A methionine on an edge of the binding site, its long, flexible side chain suited to nonpolar packing, is the landmark of this target, a glyoxalase from Actinomycetes. Here an 86-residue minibinder is mutated against it, one round at a time. All structures and changes in binding are a computational model's predictions, not experimental observations.

Target sequence: MHISQTAVSLNVPDVTASAEFACRHFGFVEQMAADGFVSLGHPTAGVNVTFLRTGLPSFRPVEIAGSAGQGLLLAFVVEGLDAEFERIRAAGARVVTEPETEPWGERYCQFEDPNGLVWQLVEWVQTPPQS

Starting binder: GLRLDAEKISSEYDEDTNRVYETYLIHIYDPDDDDPDNDYYALADVVYDADDLSDYSMSVELLGSDGDGGEKYLPNLAMPMLAVLQ

Computed backbone of the complex, before any changes:
């Protein structure tokens, strides 16, 4: 299978709030907007993010028309995580987890957007084991 | 970025099939660009089950002159139209 593009669609109560958060803090760029819809691109991440208003009766499958965010982490691997954390924190983002380093060399931090989605930064501070 | 507005211009219920037939006028534009040559219009014909809006089909026809470039937006209409069908 050859994948030419990557996209994630997320149902949230306030599409503008998550879109503005993504653009302000994570470098996303708005592509298109309508009432209850926003699509975003990113110049480097290779992923498009779409937000839809929760509870759309036309959404398929109908069983998951509710809000995204349970068991969901939006994770982005970056360089200079501590500088990015301080910039985003100083801009007023709600911090979930301050920067910490796991035993396997993953340094990470987490923010919560206005809809409760968790946005994570990751930086590798040592080479992961080769497989 | 681009804005998409949709206006319902007709709605008809068929009691024999329990389906609703609607037509929408779609307007795609850049709110920071008032050149009318950069505005695009389309008609969306939608049929859906009156008791289950997830059971729908849609066809879209661009309006305006041939080769005005509006065709590039057709793939991008599916997700916004989910929000219109409420």

The methionine is the target's M32. At the start, the binder's first strand (L2, R3, L4) pairs with the target strand running from Q31 to A34. The binder's helix covers the target's G36, F37 and L52, and a binder loop around S54 meets the target's P57, S58 and R60. Each round mutates the best design so far and is compared with it.

What does L53P/P80L do to the starting binder? The modelled interface deteriorates sharply. Binder L53 lay against the target's P57, and P80 against F37, but the variant has no reliable placement. Proline may constrain the loop, or leucine may crowd F37.

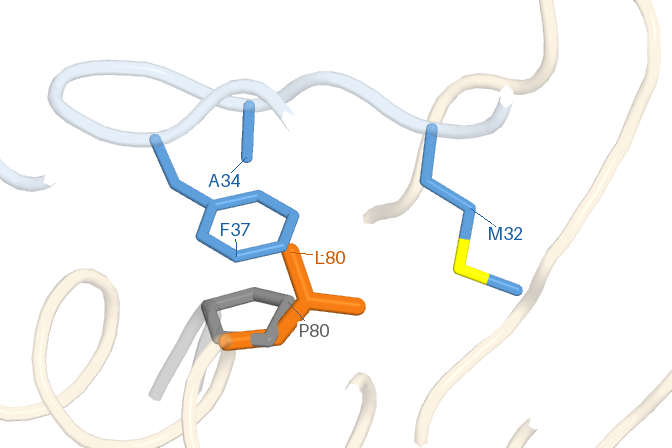
P80L near M32, A34 and F37, with the old side chain gray, the new one orange and target residues blue. These views use one predicted model apiece and draw its polar contacts as dashes; the discussion ignores those that don't recur across predictions.

How does L53I/Y56H fare? It is expected to help, and both mutations are carried forward. In the binder's loop, I53 keeps the contact with the target's P57 and adds S58, while the smaller ring of H56 still rests on S58. Binder P75 also reaches M32. Isoleucine's branched shape may fit better, though the two mutations are not separated.

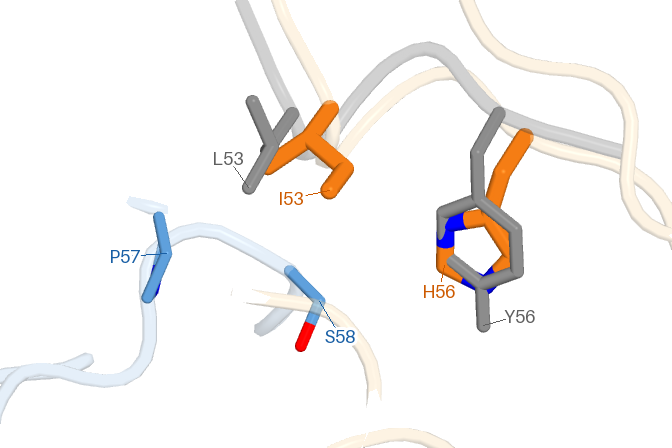
L53I/Y56H beside the target's P57 and S58.

What follows from L4M/D55L? The pair is predicted to be highly deleterious. Binder M4 keeps the backbone pairing with the target's A33 but loses M32, and L55, being uncharged, cannot keep aspartate's salt bridge to R60. Binder L2 also slips off M32, and I53 and S54 off S58, apparently outweighing new contacts from L77 and A83.

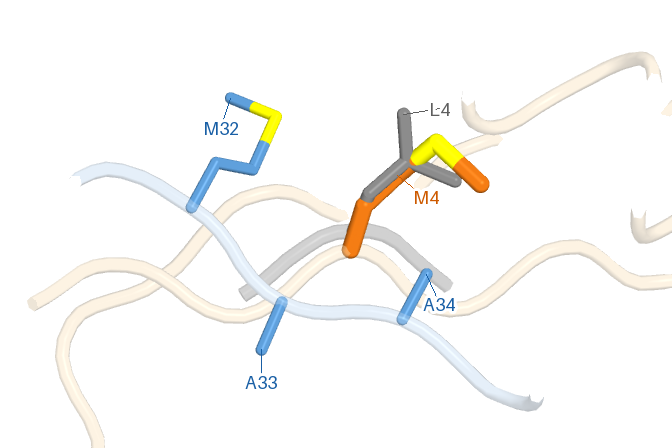
L4M with the target's M32, A33 and A34.

And I53E/A83N? This is expected to hurt badly. Binder I53 touched the target's P57 and S58, and A83 sat against G36. Both become polar, which may suit these close contacts poorly, and the model cannot settle on a complex.

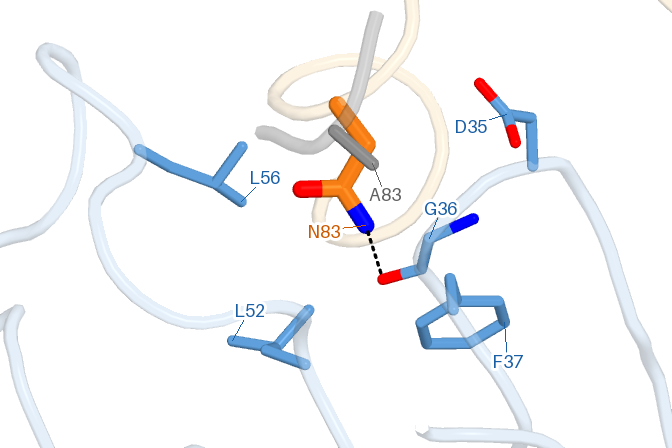
A83N among the target's D35, G36, F37, L52 and L56.

What is the effect of S54M/L85M? It is predicted to be very harmful, leaving no dependable binding mode. Binder S54 made backbone hydrogen bonds with the target's P57 and R60, and L85 leaned on S58. Methionine may be too long for serine's place.

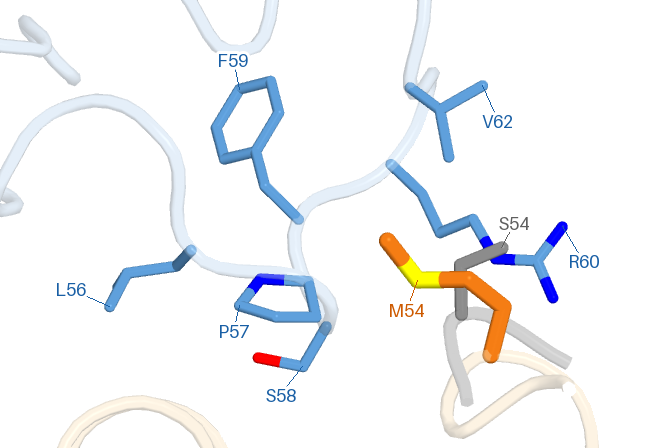
S54M beside the target's loop from L56 to R60, and V62.

How does the binder respond to L2A/L4E? The modelled interface deteriorates severely, and its geometry becomes uncertain. Both leucines lay on the target's M32 while their backbones paired with its strand. Shortening one and charging the other probably strips nonpolar support from that pairing.

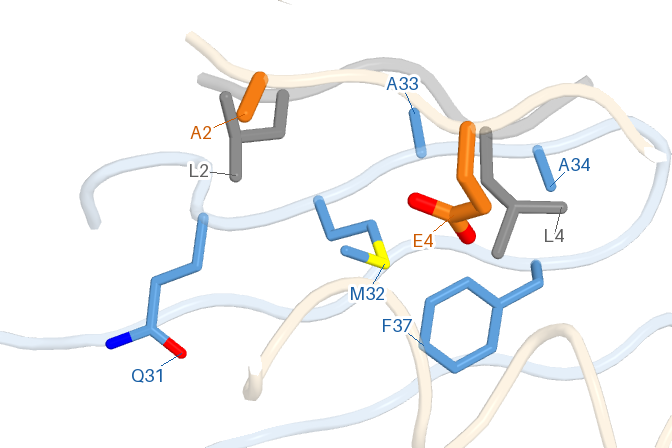
L2A/L4E laid onto the earlier design's pose, near the target's Q31 to A34 and F37.

What about P80N/L82A, in the binder's helix? These are expected to hurt greatly, and no trustworthy pose emerges. P80 touched the target's F37, while L82 spanned L52 and S58. A polar amide beside the aromatic ring and the loss of leucine's reach are both plausible causes.

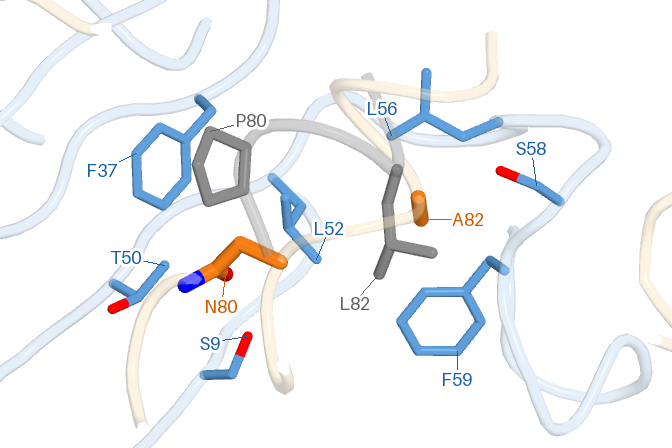
P80N/L82A with target residues including F37, L52 and S58.

Where does D55E/L85Q lead? It is predicted to be harmful. Binder E55 preserves the salt bridge with the target's R60, but Q85 only grazes S58, where leucine had packed. Binder L4 and P75 also lose M32. Keeping the charge pair seems insufficient when packing thins out.

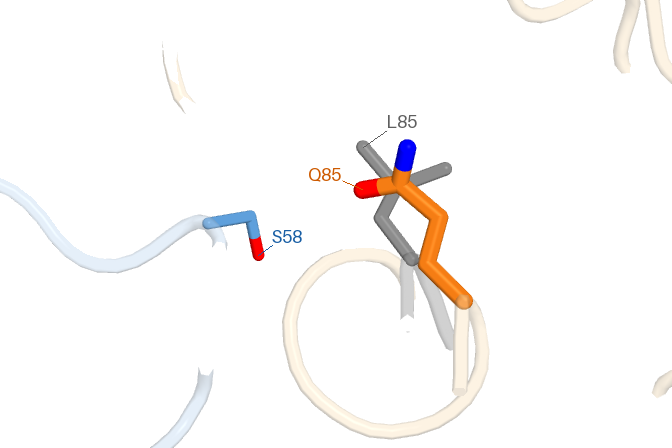
L85Q beside the target's S58.

What happens with R3T/L4I? The pair is predicted to be strongly deleterious, with no credible docking. Binder R3 lay on the target's A34, and L4 on M32 and A34. Branching next to the backbone usually suits strands, so the reason is unclear, though leucine's particular shape may matter.

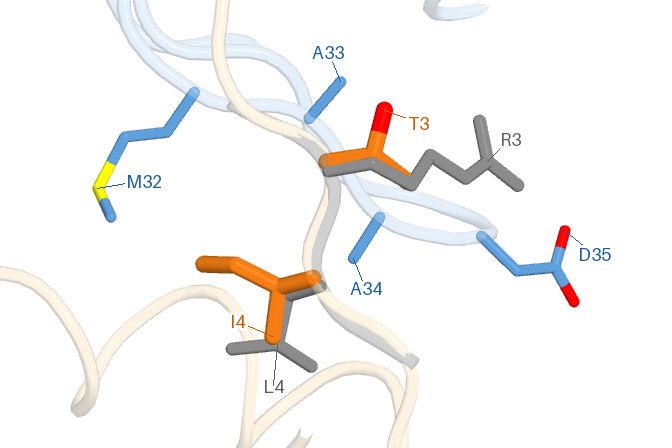
R3T/L4I along the target's M32 to D35.

How does S54D/L82E turn out? The modelled interface deteriorates drastically and loses any defined arrangement. Acids replace binder S54, hydrogen-bonded to the target's loop, and L82, set against its L52 and S58. Burying charge in such places is probably costly, even with the target's R60 nearby.

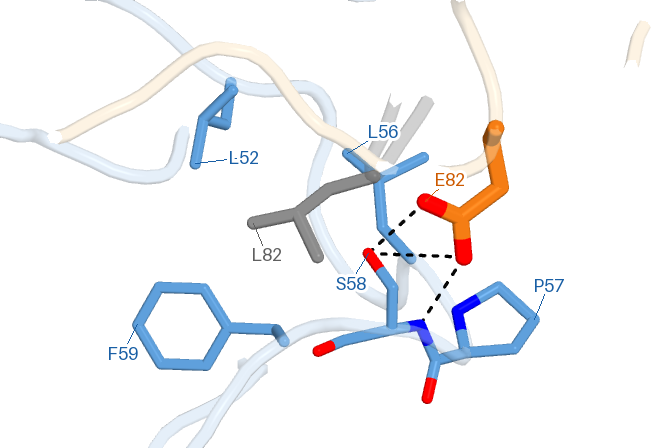
L82E near the target's L52 and L56 to F59.

And with a different partner, as S54D/A83Y? This too is expected to hurt badly, and the binder's position is unresolved. Tyrosine may be too bulky where binder A83 met the target's G36. S54D is common to both rounds, making it suspect without isolating it.

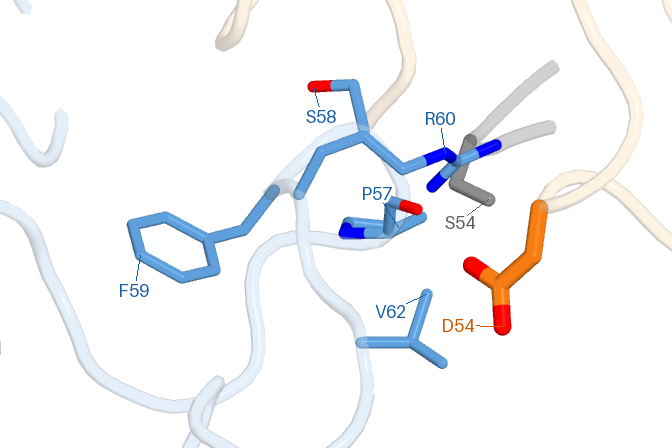
S54D beside the target's P57 to R60 and V62.

What does N76D/P80A bring? It is predicted to be beneficial and joins the best design so far. Binder N76 had no stable contact, whereas D76 lies against the target's M32 and F37 and hydrogen-bonds to S39, whose hydroxyl suits a carboxylate. A80 stays on F37 and may relax the helix by replacing proline. Binder Y73 gains M32 as L2 and P75 leave it, and M79 loses L52. Either mutation could be responsible.

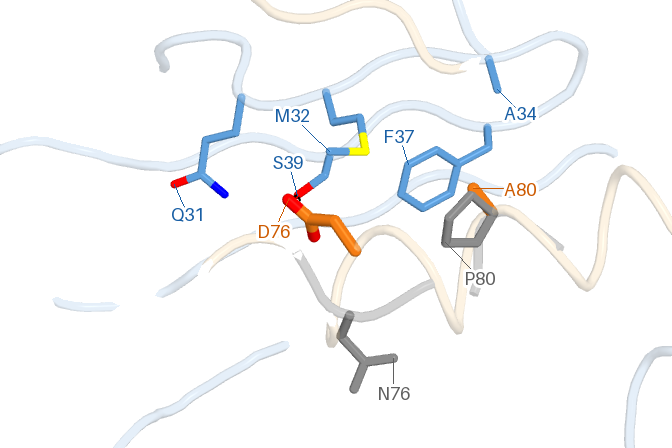
N76D/P80A with the target's Q31, M32, A34, F37 and S39.

What comes of A80L/A83S? The modelled interface deteriorates steeply, with no convincing complex. Binder A80 touched the target's F37, and A83 its G36 and L56. Leucine at 80 has now appeared in two large setbacks, suggesting limited room, although serine's polarity could also contribute.

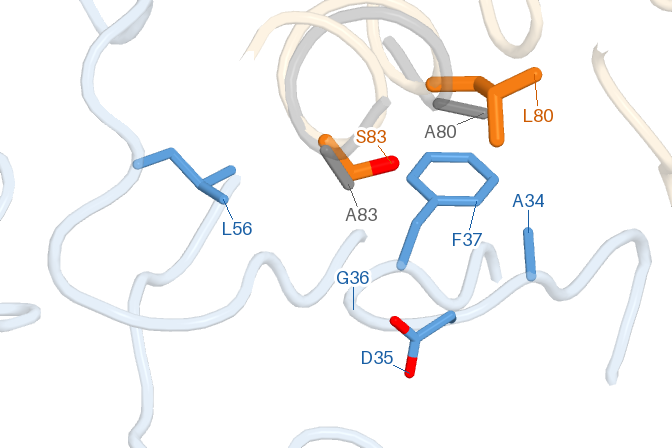
A80L/A83S near the target's A34 to F37 and L56.

How do D55Y/L77N perform? They are predicted to be very harmful, and the pose becomes unreliable. By now binder D55 only brushes the target's R60, as L77 does M32. Such faint contacts do not explain so large an effect.

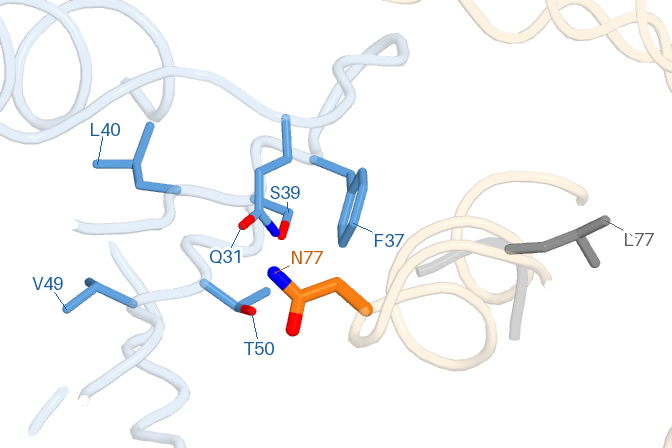
L77N laid onto the earlier design's pose, with target residues including Q31, F37 and S39.

What is the result of R3W/D55Y? It is expected to hurt considerably. Binder W3 covers the target's A33 as well as A34, while Y55 hardly meets R60. Binder L2 regains M32 and M79 regains L52, but L4 and I28 lose M32, and I53 loses S58. The bulky rings may shift the binder out of its fit.

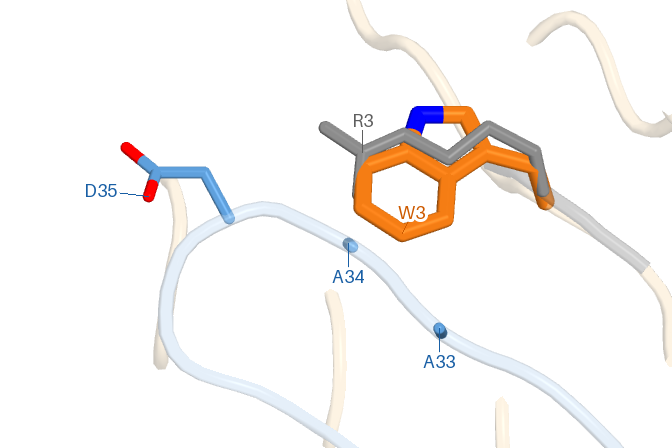
R3W over the target's A33, A34 and D35.

What about I28L/L77I? The modelled interface improves, and both are kept. On the binder's second strand, L28 touches the target's M32 as isoleucine did. In the helix, I77 now packs against M32, which leucine only skimmed. Together these isomers probably enclose the methionine more snugly.

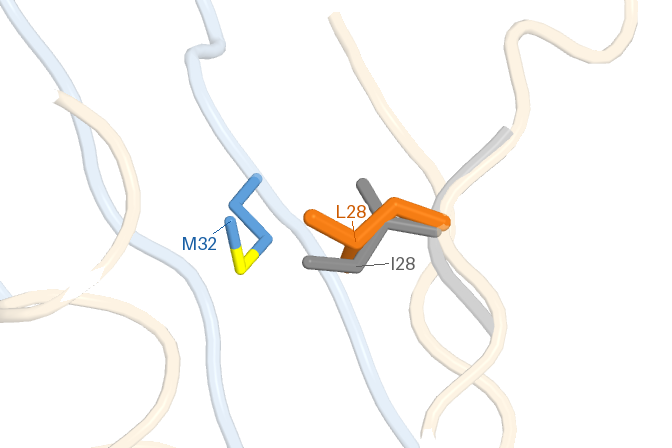
I28L beside the target's M32.

How does L4Q/L28I fare? It is predicted to be severely deleterious, and no clear binding mode remains. Both binder leucines touched the target's M32. Since I28 was tolerated in earlier designs, the polar Q4 is the likelier cause.

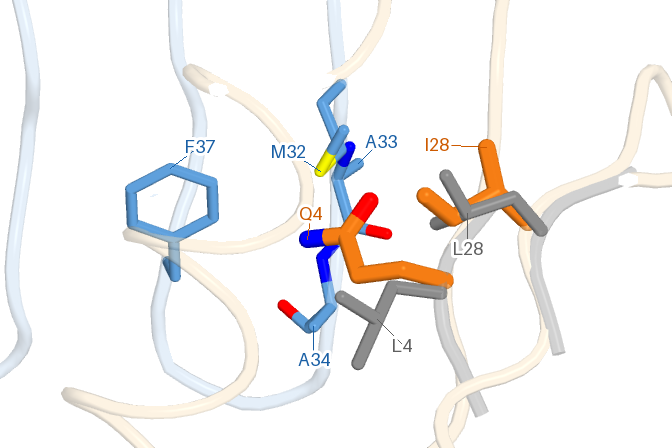
L4Q/L28I laid onto the earlier design's pose, near the target's M32, A33, A34 and F37.

What does R3K/Y73K do? It is expected to hurt. Binder K3 trades packing on the target's A34 for a salt bridge with E30, and K73 still touches M32. However, binder L4 loses M32, and S54 its backbone bond with P57. The new charge pair apparently does not compensate.

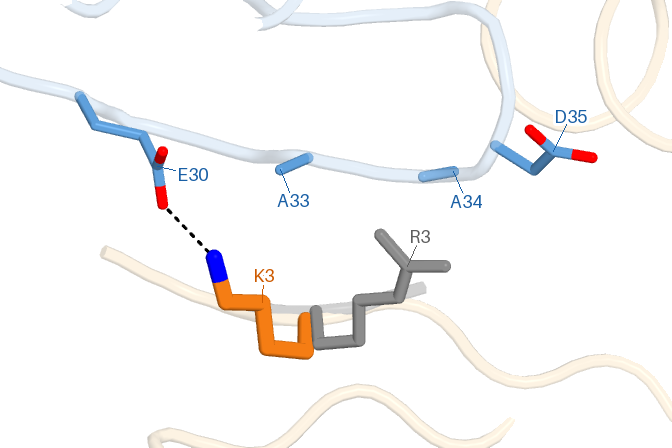
R3K with the target's E30, A33, A34 and D35.

And G1L/S54M? The pair is predicted to be highly harmful. Binder L1 settles on the target's E30 and M32, where glycine had little contact. M54 reaches R60 and V62 but gives up serine's hydrogen bonds with P57 and R60, while binder R3 loses A34 and L82 loses L52. Extra nonpolar contact seems a poor exchange for that anchoring.

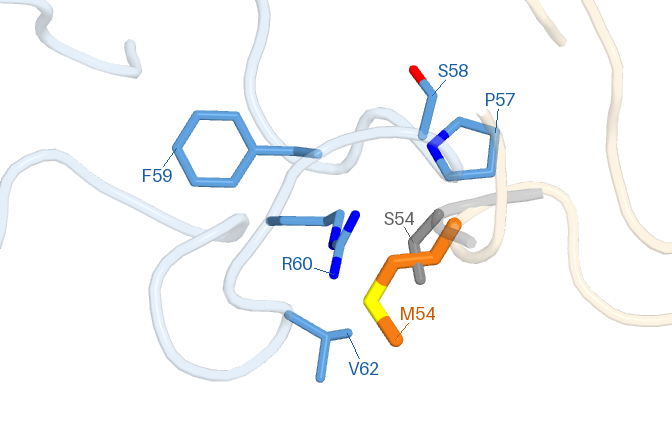
S54M against the target's P57 to R60 and V62.

The best design overall carries I28L/L53I/Y56H/N76D/L77I/P80A. Its interface is modelled with confidence and is predicted to be far better than the starting one.

Final binder: GLRLDAEKISSEYDEDTNRVYETYLIHLYDPDDDDPDNDYYALADVVYDADDISDHSMSVELLGSDGDGGEKYLPDIAMAMLAVLQ

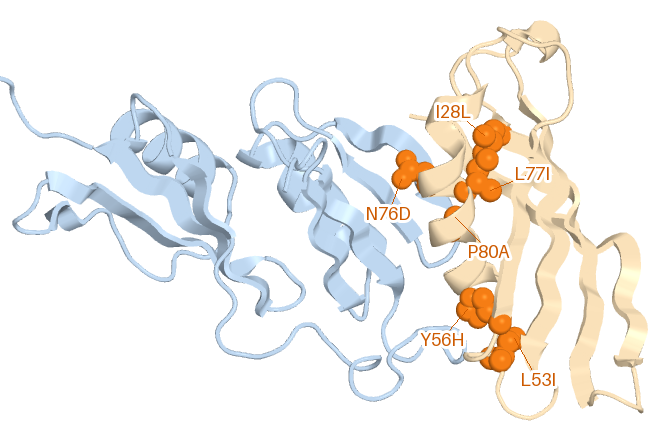
The final complex, with the target pale blue, the binder pale orange and side chains changed from the start as orange spheres.

So what does this target want from a binder? The predictions favor backbone pairing of binder positions 2 and 4 with the target's Q31 and A33, and close packing around its M32 from L4, L28, Y73 and I77. In the binder's helix, they favor aspartate at 76 for the target's S39, M79 and a small residue at 80 against F37, alanine at 83 against G36, and leucine at 82 across L52 and S58. Along the target's P57 to R60, they favor the binder's small, hydrogen-bonding S54, supported by I53, H56 and L85.

The predictions argue against replacing binder L4 or S54, adding bulk at 80 or 83, putting polar groups at 82 or 83, or making 55 large and hydrophobic. They also discourage gaining a salt bridge at the expense of existing packing and backbone bonds. Because every mutation came with a partner, these preferences for individual positions remain inferences.